Scientist: The target is a bacterial putative zinc ribbon domain-containing protein, and the binder is an antibody Fv.

Target: MEEMTYCQSCGMPLTSGTHGTEHDGSQNKEYCLYCYKHGAFVDDHTMEEMIAISLTHMKEAGILEEQGKTEEEALAFMNDFFPELKRWKKSS

Starting design: VH: QVQLVQSGAEVKKPGSSVKVSCKASGYTFTYNAINWVRQAPGQGLEWMGRILPYGNDADYNGKFKGRVTITADKSTSTAYMELSSLRSEDTAVYYCARENYYFFSLDYWGQGTLVTVSS VL: DIVMTQTPLSLPVTPGEPASISCRSSKSLLDSFGINLLYWYLQKPGQSPQLLIYQASNRDSGVPDRFSGSGSGTDFTLKISRVEAEDVGVYYCAQFWNYYYTFGGGTKVEIK

Predicted complex (target, then binder):
Amino acid sequence: MEEMTYCQSCGMPLTSGTHGTEHDGSQNKEYCLYCYKHGAFVDDHTMEEMIAISLTHMKEAGILEEQGKTEEEALAFMNDFFPELKRWKKSS
Amino acid sequence: QVQLVQSGAEVKKPGSSVKVSCKASGYTFTYNAINWVRQAPGQGLEWMGRILPYGNDADYNGKFKGRVTITADKSTSTAYMELSSLRSEDTAVYYCARENYYFFSLDYWGQGTLVTVSS
Amino acid sequence: DIVMTQTPLSLPVTPGEPASISCRSSKSLLDSFGINLLYWYLQKPGQSPQLLIYQASNRDSGVPDRFSGSGSGTDFTLKISRVEAEDVGVYYCAQFWNYYYTFGGGTKVEIK
Repeated sequence: MEEMTYCQSCGMPLTSGTHGTEHDGSQNKEYCLYCYKHGAFVDDHTMEEMIAISLTHMKEAGILEEQGKTEEEALAFMNDFFPELKRWKKSS
Repeated sequence: QVQLVQSGAEVKKPGSSVKVSCKASGYTFTYNAINWVRQAPGQGLEWMGRILPYGNDADYNGKFKGRVTITADKSTSTAYMELSSLRSEDTAVYYCARENYYFFSLDYWGQGTLVTVSS
Repeated sequence: DIVMTQTPLSLPVTPGEPASISCRSSKSLLDSFGINLLYWYLQKPGQSPQLLIYQASNRDSGVPDRFSGSGSGTDFTLKISRVEAEDVGVYYCAQFWNYYYTFGGGTKVEIK
């Protein structure tokens, strides 16, 4: 079983069934099917908008409750995590 | 709280088109994909396609490709499915369903729209 | 393309007895994170389908404990430990993979 990887745009777990696609239809290894299709991002969200989307879904899925985290704690984590994702990372 | 309300039943002639609406409420419409599933009388469920409403990005079951167009209107929180060149075998109940972001389950369904195709 | 096969097609049951429905996939539904992308839906008479089980074994909110899902890869089972009258309807398994859903043919559960 391979180690879990995450979509480099929205942070969701990136699995063999949920990869986005390249321009030739092959699987993209870094982004999920919600974020990336035919070699391009399917949205023009800011990082802050994507954090809000991801946080909303973690709440609805019961993931925050399962982890014992408040919404504020999860937001703080995401504000540290998302800037390191390939889509959002600034040249350092 | 999450609710998908579909347009009313339709009776259509062969060769025409139908456009079914699905109005979403109780969540942010652009955050989840909407799927379309049909069920012919006495038959099972058949997936038709899905849409990501933010960018109007749709995927289709190849069986229907060329006859189905799925769209979304962000301003009214409404998804649409249009089926063209109708045949009698397109008589079915058409459902919209919300896709859960994390689990990919179809967690909320509309009430269904009966489309009857007869001459 | 992934083909989903359900057995039996019809399942008459006596109230209070267990029931078991099989779903088989033509390809493995086990993803690289160890999650099975397999779902169970119930369509009660005259109603829209409703989600019962997501990702093979997780009950949706409000689904009674008598429903349980199991299996992995290509073989999956939905069990009802003690069938009740309100459990009648058609049960569908479904998969999601690479933008695409496929449903099984359905299993009609009815009281005999």

How does it sit?

Colleague: The structures are modelled, so every binding effect here is a prediction, not a measurement. Numbering is sequential along the heavy chain (HC), light chain (LC) and target.

HC Y101, Y102, F103 and F104 in CDR-H3 cover a largely hydrophobic patch including target M12, L33, Y34, H57 and A61. HC R98 forms a salt bridge with target E60, as HC D57 and D59 do with target K37. CDR-L1 and CDR-L3 meet the target loop around T15 to G17.

Scientist: Does the HC Y102F mutant gain or lose affinity?

Colleague: Neither; predicted affinity is about the same. Phenylalanine keeps tyrosine's contacts with target H57, M58 and I63 and adds M12, so the hydroxyl seems dispensable. The start remains the working design.

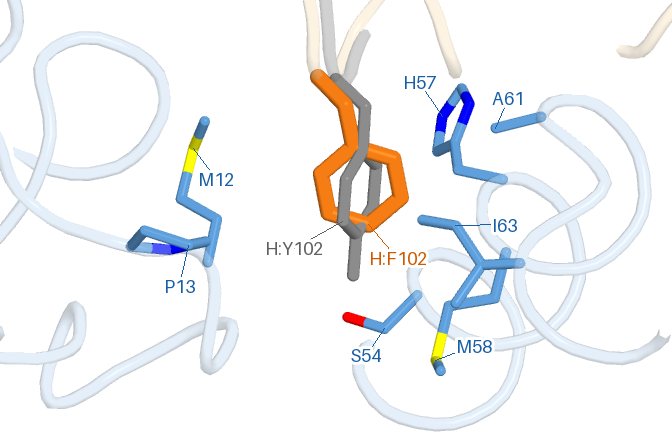
HC Y102F near target M12, H57, M58 and I63, with the old side chain gray, the new one orange and target residues blue. Here and below, any dashes link polar atoms that lie close in one sampled model; the text follows the consensus of the predictions, so the two can differ.

Scientist: Is HC L52K/F104V with LC F96R worse at binding than the working design?

Colleague: Yes, predicted to be far worse, and it is dropped. The original residues touch target M12, T18, L33 and Y34 between them. The mutant cannot be placed reliably, so its contacts are unknown. Losing rings and adding charges beside hydrophobic residues may be responsible.

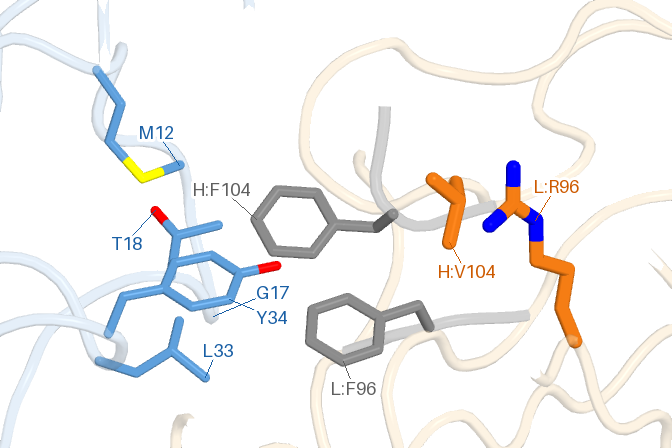
HC F104V and LC F96R near target M12, L33 and Y34.

Scientist: Characterise the binding outcome of HC Y31D.

Colleague: Essentially unchanged predicted binding, so tyrosine stays. In CDR-H1, aspartate gives up target T56 but retains I53 and the backbone hydrogen bond to H57, suggesting the ring contributes little.

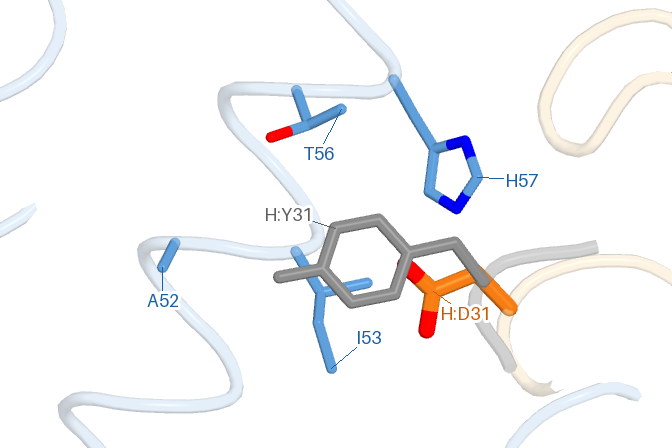
HC Y31D beside target I53, T56 and H57.

Scientist: In what direction, if any, would HC Y101N move binding?

Colleague: Sharply downward in the prediction, so it is rejected. Asparagine still meets target Y34 and H57, but loses M12 and the backbone hydrogen bond to Y34. It may be too short to span this patch.

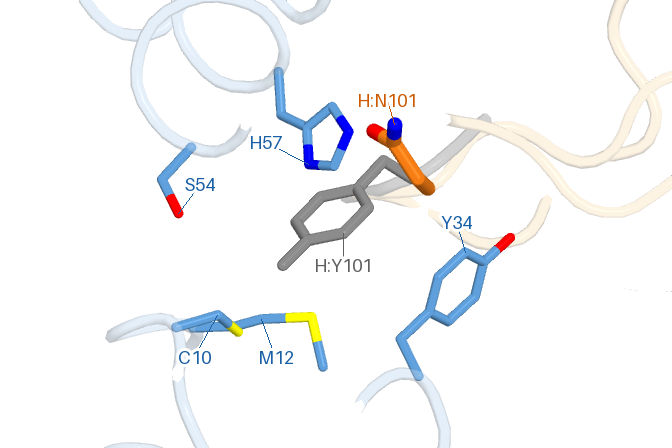
HC Y101N with target M12, Y34 and H57.

Scientist: Is LC S32M likely to make the binder stickier?

Colleague: No, it is predicted to be much less sticky, so serine stays. Its hydrogen bonds with target S16 vanish, and methionine rests against target E2 instead. That probably loosens CDR-L1's hold on the loop.

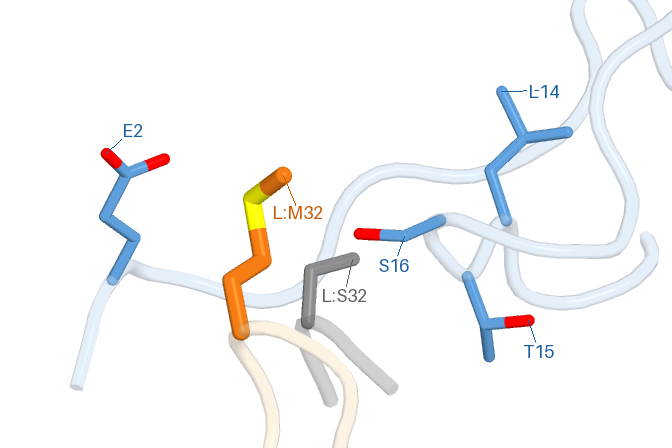
LC S32M near target E2, T15 and S16.

Scientist: Does HC Y102R/F104Y with LC F33L gain or lose affinity?

Colleague: Neither appreciably, as modelled, and it isn't adopted. HC R102 trades target H57 and M58 for P13 while keeping I63. HC Y104 and LC L33 preserve their predecessors' contacts, which may explain the tolerance.

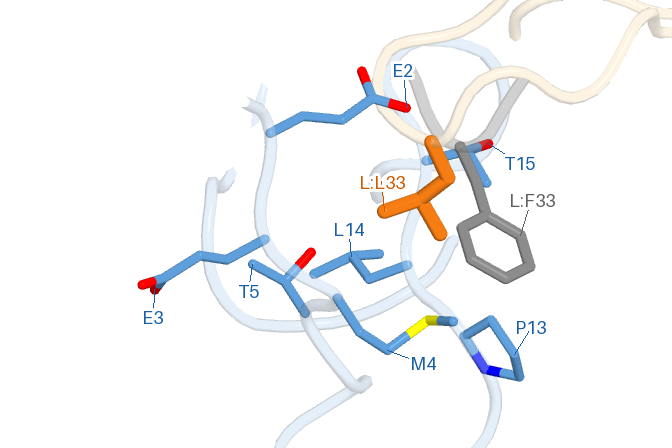
LC F33L beside target M4, P13 and T15.

Scientist: Is HC Y101R worse at binding than the working design?

Colleague: No, it is predicted to be better, and becomes the working design. Arginine reaches target M12, Y34 and H57 as tyrosine does, although the backbone hydrogen bond to Y34 goes. Asparagine lacks that bond too, so reaching M12 plausibly separates them. The contacts don't clearly explain the advantage over tyrosine.

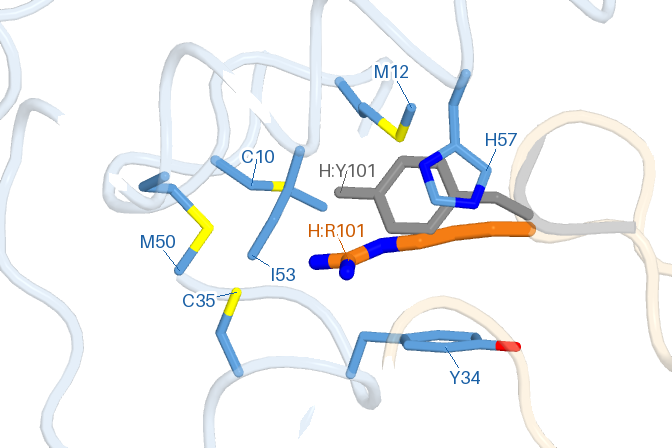
HC Y101R with target M12, Y34 and H57.

Scientist: Characterise the outcome of HC Y54Q/F103Q with LC S32L.

Colleague: Greatly impaired predicted binding, so it is discarded. In CDR-H2, HC Y54 lies along target D43 to H45 and hydrogen-bonds to D44, whereas glutamine only grazes that stretch. HC Q103 leaves target A61, and LC L32 loses the bonds to target S16. Any of these could contribute.

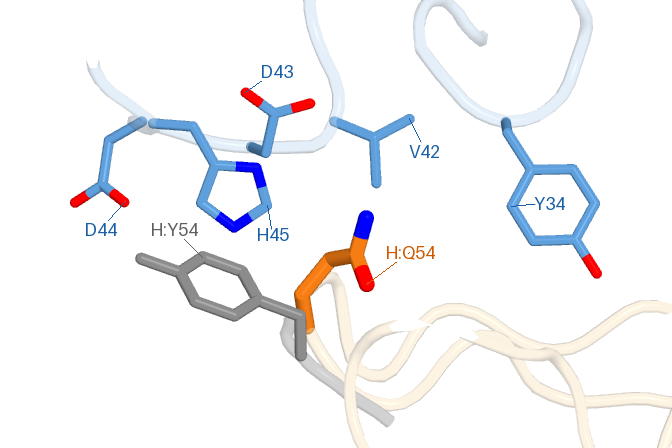
HC Y54Q beside target D43, D44 and H45.

Scientist: Which way, if any, would HC F103H with LC F33L/Y99G move binding?

Colleague: Predicted binding stays roughly put, and the working design stands. HC H103 loses target A61, while LC L33 keeps target M4 and adds T15. LC G99 gives up tyrosine's hold on target T21, Y36 and K37 and only brushes L33. Those contacts may be dispensable, or offset by new ones from LC N98 to target G17 and T18.

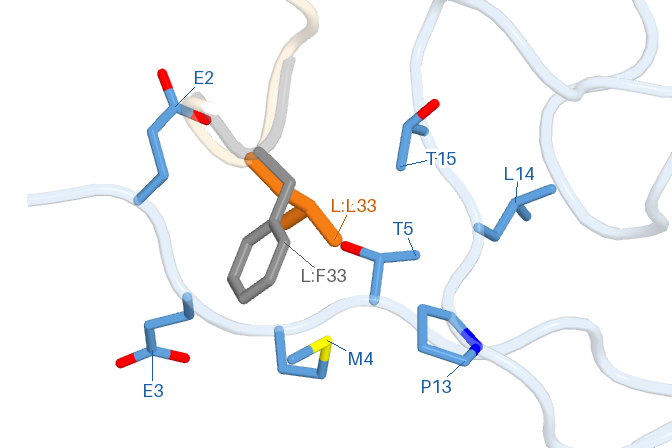
LC F33L near target M4 and T15.

Scientist: Is HC L52F with LC S32Y/Y99L likely to be stickier?

Colleague: No, it is expected to be far less sticky, and is set aside. HC F52 adds target L33 and K37 to Y34, while LC L99 retains only target L33. LC Y32 leans on target T15 and S16 without serine's hydrogen bonds. Bulk there is a suspect, given LC S32M, but this mutant doesn't isolate it.

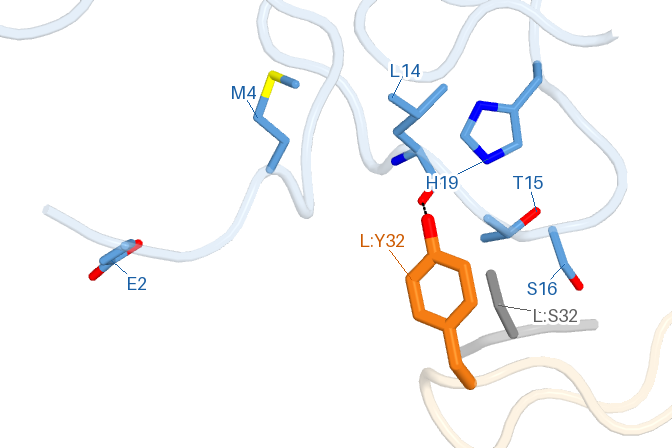
LC S32Y beside target T15 and S16.

Scientist: Tell me whether HC R98K gains or loses affinity.

Colleague: It loses a great deal of predicted affinity, so arginine stays. Lysine keeps the charge but not the salt bridge to target E60, and HC Y31 loses its contact with target T56 and bond to H57. Arginine's longer reach and forked tip probably matter.

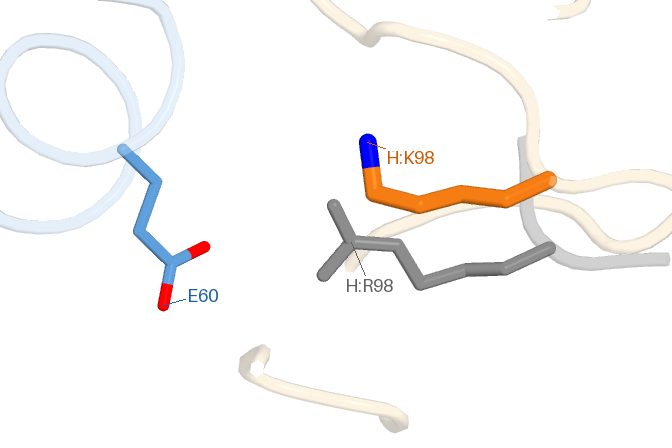
HC R98K with target E60.

Scientist: Is HC R98Y/R101L/Y102W worse than the working design?

Colleague: Yes, predicted binding is far worse, and it is dropped. HC Y98 loses the bridge to target E60. HC L101 and W102 both lose target M12, though the tryptophan adds M58, and LC S32 releases target S16. These echo earlier losses, but their shares can't be separated.

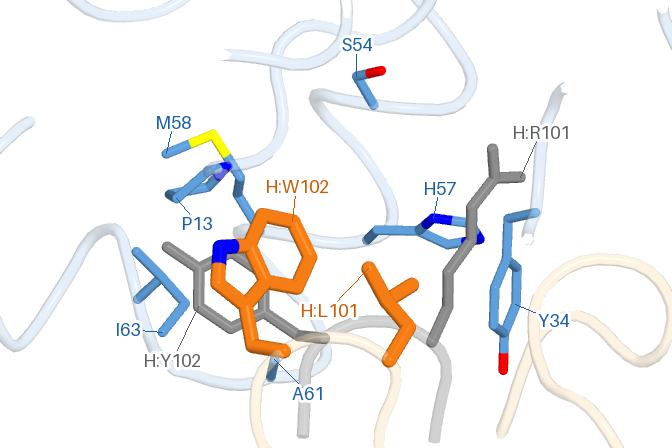
HC R101L/Y102W near target Y34, H57, M58 and I63.

Scientist: Characterise the binding outcome of LC N98E.

Colleague: About unchanged in the prediction, so it isn't kept. This CDR-L3 position keeps its backbone-to-backbone hydrogen bond with target G17, which needs no particular side chain. Glutamate adds a bond to target H19 without evident benefit.

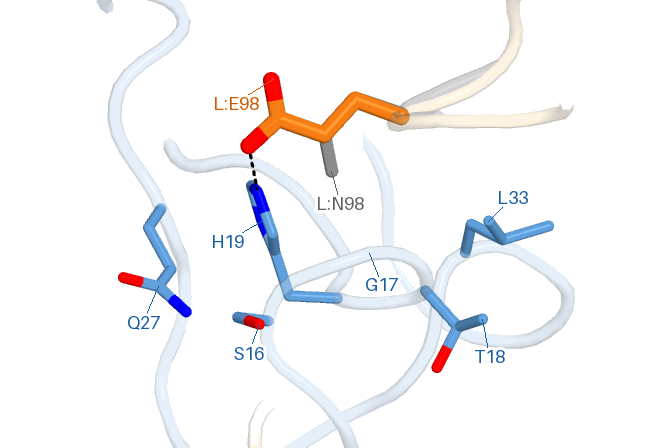
LC N98E beside target G17 and H19.

Scientist: In what direction, if any, would LC D31T/S32D/N98D move binding?

Colleague: Upward, as computed, making this the working design. LC T31 gives up a hydrogen bond to target T15 but nestles against T15 and S16. LC D32 keeps serine's bonds to target S16 and adds another, while LC D98 still holds target G17. A short hydrogen-bond acceptor plausibly suits LC position 32, though the gain belongs to the substitutions together.

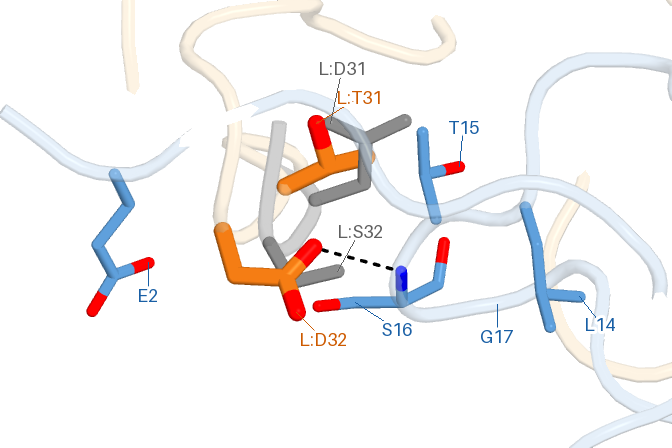
LC D31T/S32D near target T15, S16 and G17.

Scientist: Is HC A33P/F103L with LC F33N likely to make it stickier?

Colleague: No, it is predicted to be less sticky, and is rejected. HC P33 touches target Y34 but loses alanine's backbone hydrogen bond to it, consistent with proline lacking an amide hydrogen. HC L103 leaves target A61. LC N33 exchanges contact with target E3, M4 and T5 for bonds to L14 and T15, which apparently don't make up for the combined losses.

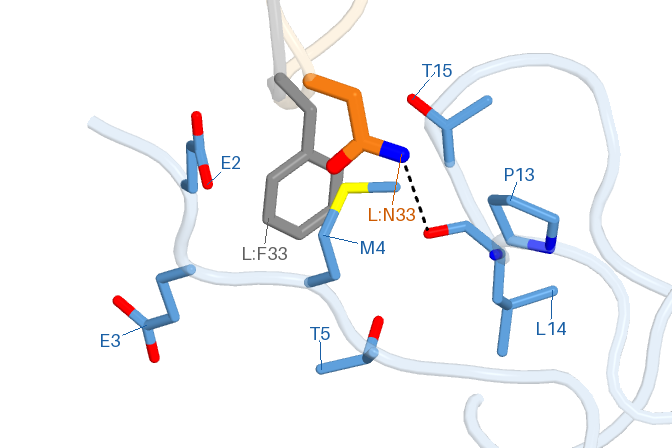
LC F33N beside target M4, L14 and T15.

Scientist: Does HC D59E gain or lose affinity?

Colleague: Neither; modelled affinity is comparable, and aspartate stays. Either acid bridges from CDR-H2 to target K37, whose flexible side chain probably accommodates the extra length.

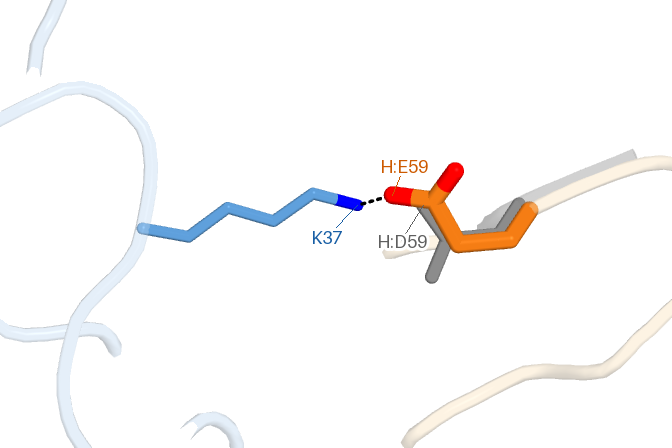
HC D59E with target K37.

Scientist: Is HC D59Y/R98P with LC F96Y worse at binding than the working design?

Colleague: Yes, far worse by prediction, so it is discarded. The HC substitutions remove their salt bridges to target K37 and E60, and LC Y96 leaves target L33 to skim G17. Given HC R98K, losing the arginine could account for much of this.

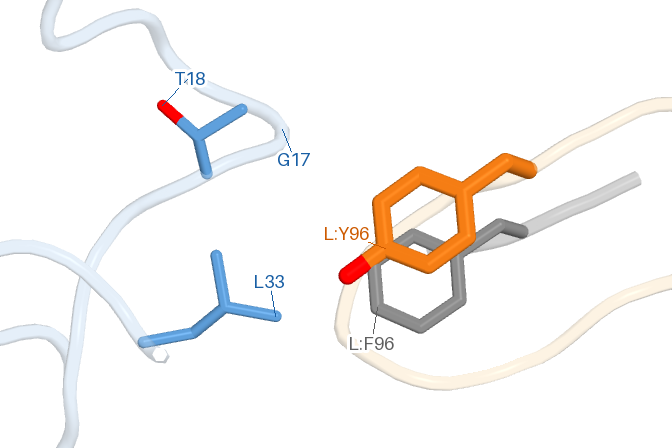
LC F96Y near target G17, T18 and L33.

Scientist: Which design comes out best overall?

Colleague: The one carrying HC Y101R and LC D31T/S32D/N98D, predicted to bind far better than the start, with a confidently modelled interface.

Final design: VH: QVQLVQSGAEVKKPGSSVKVSCKASGYTFTYNAINWVRQAPGQGLEWMGRILPYGNDADYNGKFKGRVTITADKSTSTAYMELSSLRSEDTAVYYCARENRYFFSLDYWGQGTLVTVSS VL: DIVMTQTPLSLPVTPGEPASISCRSSKSLLTDFGINLLYWYLQKPGQSPQLLIYQASNRDSGVPDRFSGSGSGTDFTLKISRVEAEDVGVYYCAQFWDYYYTFGGGTKVEIK

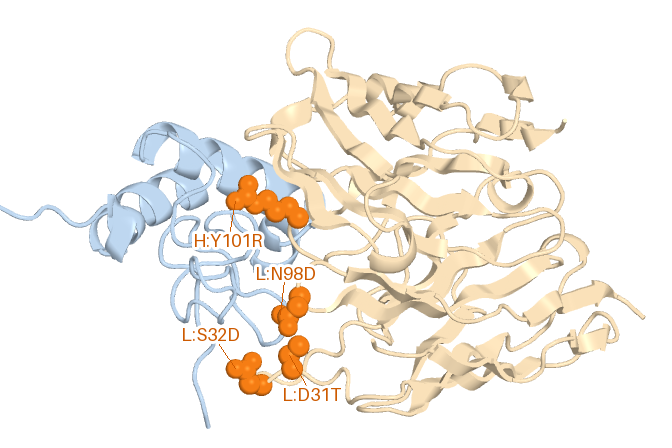
The whole final complex, target pale blue and binder pale orange, with HC Y101R and LC D31T/S32D/N98D as orange spheres.

Scientist: What does this target want from a binder?

Colleague: The predictions favor arginine at HC 98 for target E60, and a long side chain at HC 101, preferably arginine, spanning target M12, Y34 and H57. At LC 32 they favor a small polar residue bonded to target S16, best as aspartate alongside LC T31 and D98.

Less directly, they support keeping acids at HC 57 and 59 for target K37, HC Y54 against target D44, and hydrophobic or aromatic residues at HC 52, HC 104 and LC 96 around target L33 and Y34. HC 31, HC 102 and LC 98 look more permissive. They argue against replacing HC R98, even with lysine, shortening HC 101, or putting a bulky hydrophobic residue at LC 32.